# Side-chain changes in a minibinder against RuvC

The binder covered a largely helical surface of bacterial RuvC, the endonuclease that resolves Holliday junctions. Leucine, methionine and tyrosine side chains lined this surface, alongside basic residues and adjoining loops. The binder, a 65-residue miniprotein, met it with two helices and nearby loops.

Target sequence: MDKNSDTRVMGIDPGSRSCGYGIVDGAGSRLSYVTSGTISPAPRSSASERLNDIYVGILRVIDDYSPSVVSVEEMFFAKNARSAIKLGQSRGIAILAAAQRGIPVSEYAPTRVKLALTGKGRAGKEEIQKMLSYMLGVSEFQSTDESDALAIAICHLNLSRYGLPDSSFSGTGNRRRKKRFTANDLSA

Starting binder sequence: QGDVALAGDFTPEQKIILFIMMMDIFQFLIASPKLSDEQKEDVRRMKRELQEKNPDLYKRYLAMQ

The predicted pose of the binder on its target:
């Protein structure tokens, strides 16, 4: 596979307190760093104010950089239901922001992200950041949210280049309008 | 264990594609003028680990070359 269309992917790592983002351009095997950062709501924000700040912040990044795909990590069951609900809310806001701008969303299990960067389904944060340095030349991160978001973006670029599916296959016939190109996006 | 190193819900055919992908990524990094010799040796170590942990996939990979 020696040629892909150029693709700009925004990875989003929505945490309960802040949200990491990272944007990477892919052209064939070449990965290029564009930007990354963290959206951090004010410390005394209410839950709804935090969600709104994250939503608006994601929209601003989308408007500034015009990614063609948003890549997010698939939820794993957290250790308790309350944690899962909070992560789901933040993740839902990220997906909504992409949808508001008509940008398709791809989802990846945490093990797939680690595998696509390191060749191992289990990898620590230092190993992920090391591979980001090797692949993108970025060695300083303000937060693990930022580095995780870059890893999520690279995961999409690597797996999609090799025709490997995202984590959203749910089985039988539920090919929703995935946030990727499909033949049935064309009018008759 | 070795097969578990590429664990996930991939089909067996998708696992060989993923193995090829990671081999290509490591080979690309080893050839990069942007990495130091120490960094390239680290990538070579990771490439060897991938091969050693997945001996059946590596055998298939070699047969495809």

All structures and outcomes described here were computed, and no affinity was measured. Each design made one change to the best design so far and was compared with it.

## The Tyr134 patch and the Arg112 edge

The Leu29Tyr design was predicted to bind much more weakly than the starting binder. Leu29, in the binder's first helix, had rested against target Tyr134 and Met135. The variant could not be placed reliably on RuvC, so a poor fit of the larger ring was only an inference.

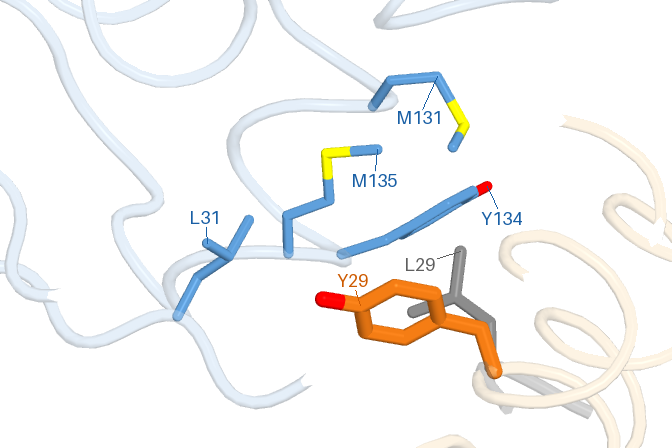
Leu29Tyr near target Met131, Tyr134 and Met135, with the old side chain in gray, the new one in orange and target residues in blue. Here and below, any dashes link polar atoms that lie close in one sampled model; only those that persist from model to model count as bonds in the text.

Asp9Phe, in the loop before the first helix, was expected to hurt greatly. Binder Asp9 had formed a salt bridge with target Arg112, which an uncharged ring cannot do. Losing that pairing was a plausible cause, although the new contacts remained uncertain.

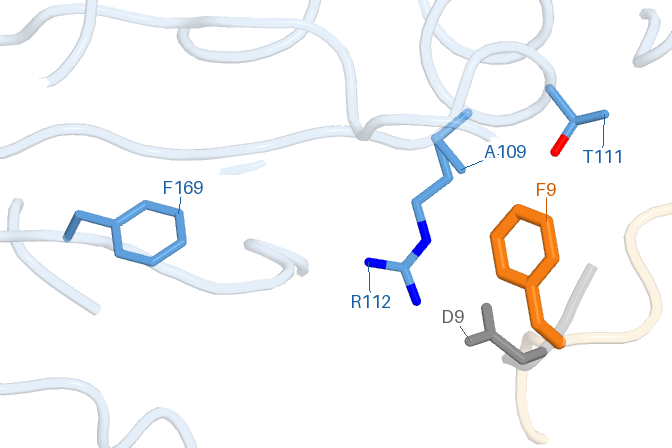
Asp9Phe beside target Thr111, Arg112 and Phe169.

Met46Gln was predicted to be tolerated, with no clear gain, and was not kept. In the binder's second helix, Met46 had lain against target Thr118 and Met131. Glutamine only grazed these residues and target Lys130 and Tyr134, suggesting that close hydrophobic contact here contributed little.

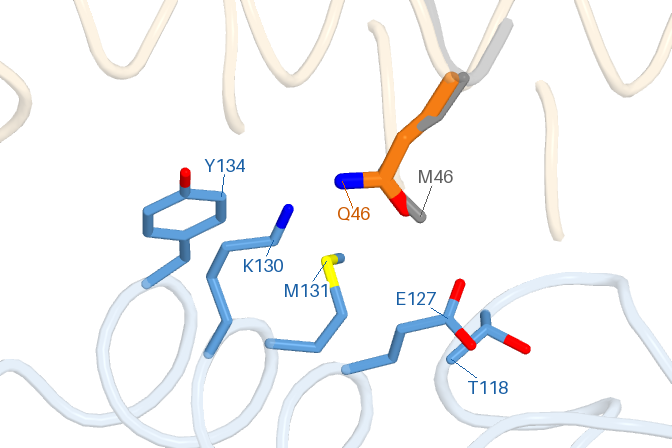
Met46Gln among target Thr118, Lys130, Met131 and Tyr134.

With Asp9Tyr, predicted binding was far weaker. The charge that paired with target Arg112 was removed, and no dependable bound arrangement emerged. Tyrosine's hydroxyl apparently could not stand in for the carboxylate, though ring bulk might also have explained both aromatic results.

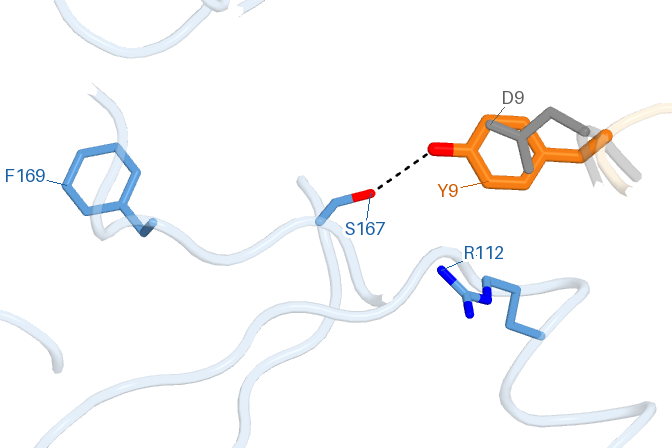
Asp9Tyr with target Arg112, Ser167 and Phe169.

Leu35Phe was predicted to be severely damaging. From the loop between the binder's helices, Leu35 had touched target Tyr134. The variant's position on the target was unresolved, but a rigid phenyl ring may have fitted against the tyrosine less well than the smaller, branched leucine.

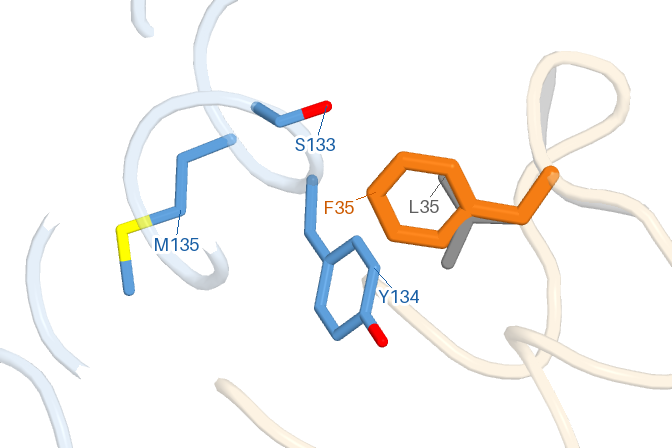
Leu35Phe overlaid on the earlier design's pose, near target Ser133, Tyr134 and Met135.

## The first helix and the neighboring Lys130 contact

Ile25His left predicted binding about the same and was not carried forward. Binder Ile25 had contacted target Asn158, and histidine preserved that contact while adding a hydrogen bond to it. Binder Phe10 also reached target Leu164. The cost of removing water from a polar ring may have offset these gains.

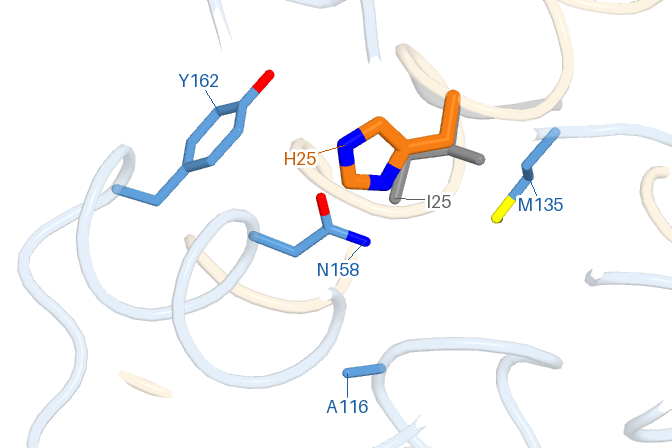
Ile25His near target Ala116, Met135, Asn158 and Tyr162.

The Phe26Ser design was expected to be a much weaker binder. Phe26, in the first helix, had only brushed target Thr118 and Met131, and the variant yielded no trustworthy complex. Such light contacts did not explain the result; the ring may instead have supported the binder's own fold.

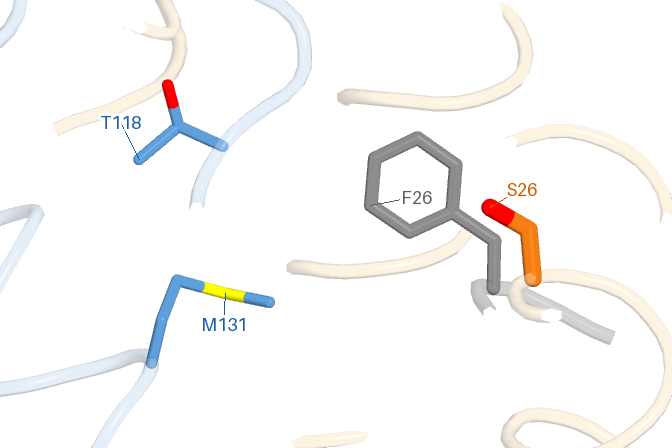
Phe26Ser overlaid on the earlier design's pose, beside target Thr118 and Met131.

Asp42Glu, in the second helix, was predicted to weaken binding sharply. Binder Asp42 had sat against target Lys130 and Tyr134, forming a salt bridge with the lysine and a hydrogen bond with the tyrosine. Glutamate's contacts could not be assigned with confidence. Because it retains the charge but adds a methylene, side-chain length probably mattered.

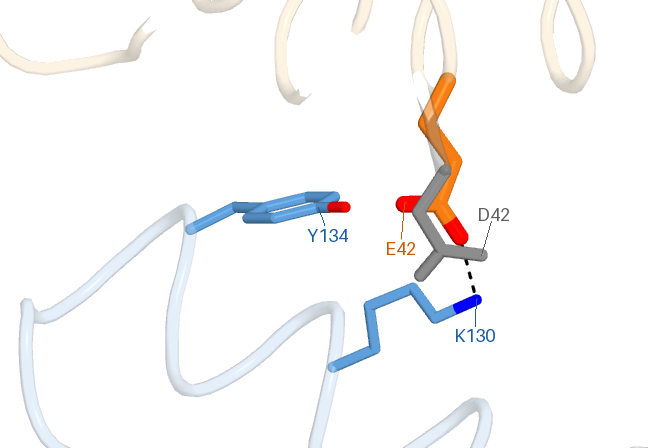
Asp42Glu with target Lys130 and Tyr134.

Predicted binding was much weaker for Leu29Phe, so the starting binder remained the best design so far. No reliable arrangement replaced leucine's contacts with target Tyr134 and Met135. Since phenylalanine fared like tyrosine, the likely difficulty was the ring's size or shape rather than the hydroxyl.

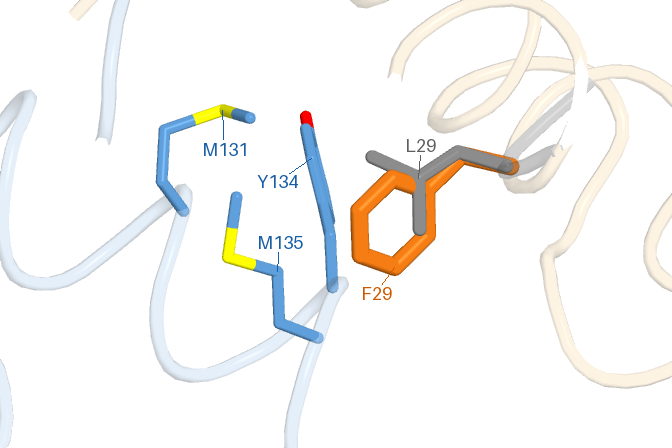
Leu29Phe overlaid on the earlier design's pose, near target Met131, Tyr134 and Met135.

The Phe28Asn design was predicted to bind much more tightly and became the best design so far. At this first-helix position, both side chains made only glancing contact with target Ser29, so direct contacts did not account for the gain. A small polar residue may have suited the rim of the interface better than a large hydrophobic one.

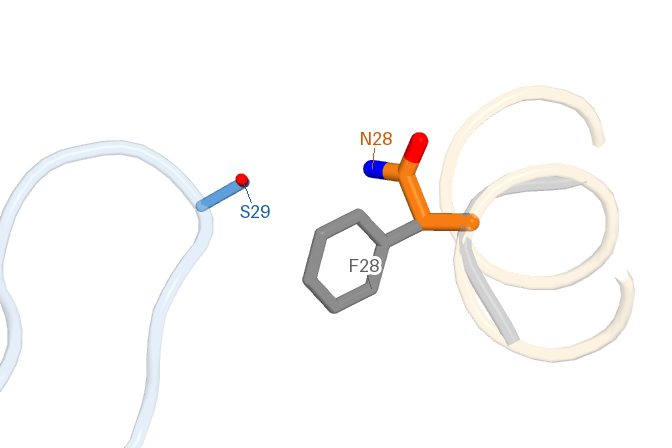
Phe28Asn beside target Ser29, with the old binder overlaid on the new pose.

Ile17Arg, added to Phe28Asn, was predicted to be advantageous and was also kept. Binder Ile17 had contacted target Tyr162 and Leu164, whereas arginine retained only Leu164, and binder Leu29 lost contact with target Met135. These losses left the improvement unexplained. Arginine could plausibly lay its aliphatic stem against the leucine while leaving its charged tip in water.

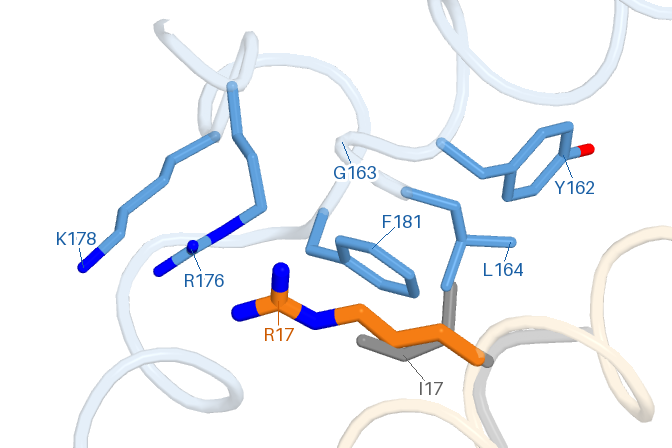
Ile17Arg near target Tyr162, Leu164, Arg176 and Phe181.

## Contacts around Tyr134, Ala116 and the Leu164 loop

Val43Lys was expected to hurt considerably relative to Phe28Asn/Ile17Arg. Like valine, lysine touched target Tyr134 from the second helix, but other contacts changed. Binder Ile25 exchanged target Asn158 for Met135, and binder Asp42 lost its close packing with target Lys130. Target Gly121 also lost its backbone hydrogen bond to binder Gly2, which had by then replaced Ala5 as its partner. A long, charged side chain seemingly unsettled the surrounding interface.

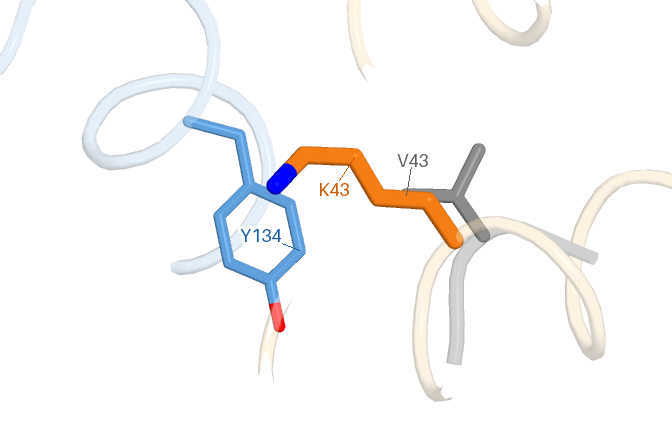
Val43Lys beside target Tyr134.

The Gln14Ile design was predicted to bind more weakly. Early in the first helix, Gln14 had lain against target Leu164 and Pro165, but isoleucine reached only Pro165, and the binder shifted. Its Leu29 regained target Met135, while its Gly2 lost the bond to Gly121, and its Phe10 and Asp42 lost packing against Leu164 and Lys130, respectively. The shorter, β-branched side chain may have fitted this target loop poorly.

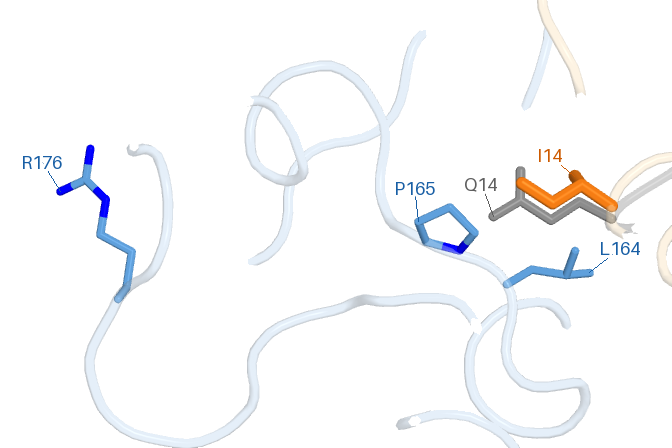
Gln14Ile with target Leu164, Pro165 and Arg176.

Met22Tyr was predicted to be highly damaging. Midway along the first helix, Met22 had nestled against target Ala116, Thr118 and Gly119. Tyrosine traded Thr118 for target Leu115 and formed a hydrogen bond to its backbone. However, binder Met21, Ile25 and Asp42 lost packing against target Ala116, Asn158 and Lys130, respectively. The rigid ring probably displaced neighboring contacts worth more than the new bond.

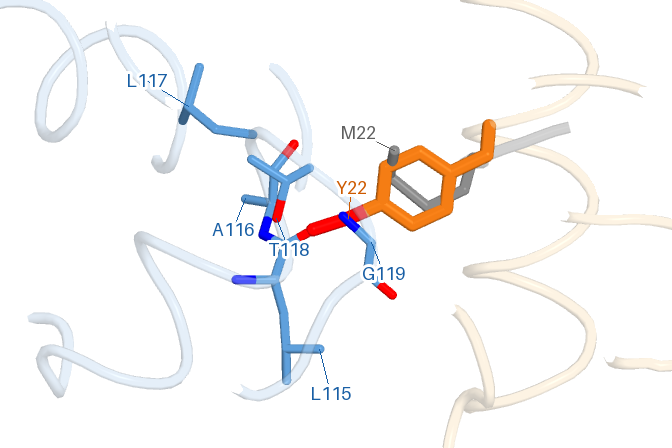
Met22Tyr against target Leu115, Ala116, Thr118 and Gly119.

The Arg17Trp design was expected to be a far weaker binder. Tryptophan gave up arginine's contact with target Leu164 and instead met Phe181 and Leu186, near the target's C terminus. Binder Leu29 recovered target Met135, but binder Gly2 lost its bond to target Gly121. Isoleucine and arginine had both touched Leu164, suggesting that the more distant hydrophobic contacts were a poor substitute.

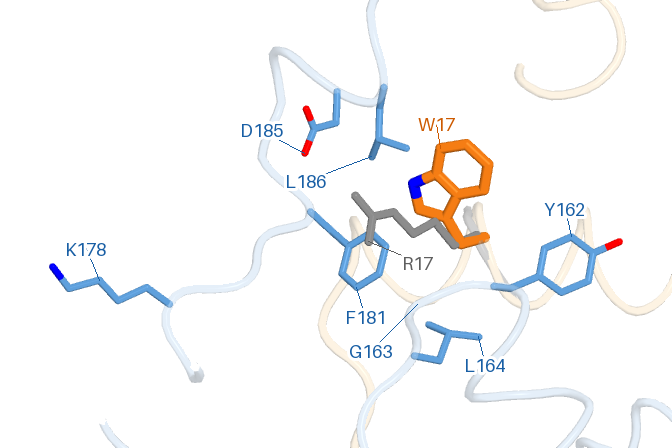
Arg17Trp among target Leu164, Phe181 and Leu186.

Gln14Glu was predicted to be tolerated but offered no clear advantage and was not adopted. Glutamate maintained glutamine's contacts with target Leu164 and Pro165. Together with the isoleucine result, this suggested that length and shape mattered more than charge at this binder position.

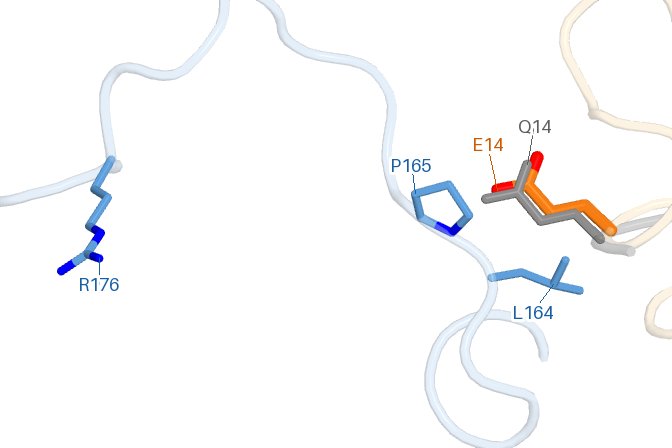
Gln14Glu with target Leu164, Pro165 and Arg176.

## The interface as a whole

The best design overall was Phe28Asn/Ile17Arg. It was predicted to bind much more tightly than the starting binder, and its interface was modelled with confidence.

Final binder sequence: QGDVALAGDFTPEQKIRLFIMMMDIFQNLIASPKLSDEQKEDVRRMKRELQEKNPDLYKRYLAMQ

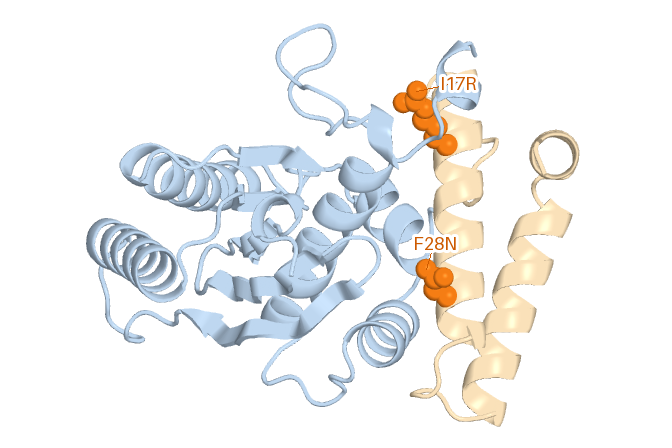
The final complex, with RuvC in pale blue, the binder in pale orange and the Phe28Asn/Ile17Arg side chains as orange spheres.

The predictions favored a binder whose first helix laid Leu18, Met21 and Met22 across the target surface around Leu115, Ala116, Tyr162 and Leu164, with binder Asp24 hydrogen bonded to Tyr162. Of these binder positions, only 22 was varied, and flexible methionine was preferred to tyrosine. Around target Tyr134, the favored binder residues were the aliphatic Leu29, Leu35 and Val43. Binder aspartates at 9 and 42 paired with target Arg112 and Lys130, and at 42 even glutamate was disfavored.

Elsewhere on the binder, the predictions favored a small polar asparagine at 28, arginine at 17, glutamine or glutamate at 14, and phenylalanine at 26 despite its slight contact. Positions 25 and 46 accepted histidine and glutamine, respectively. The predictions argued against aromatic rings at 9, 17, 22, 29 and 35, as well as lysine at 43, isoleucine at 14 and serine at 26.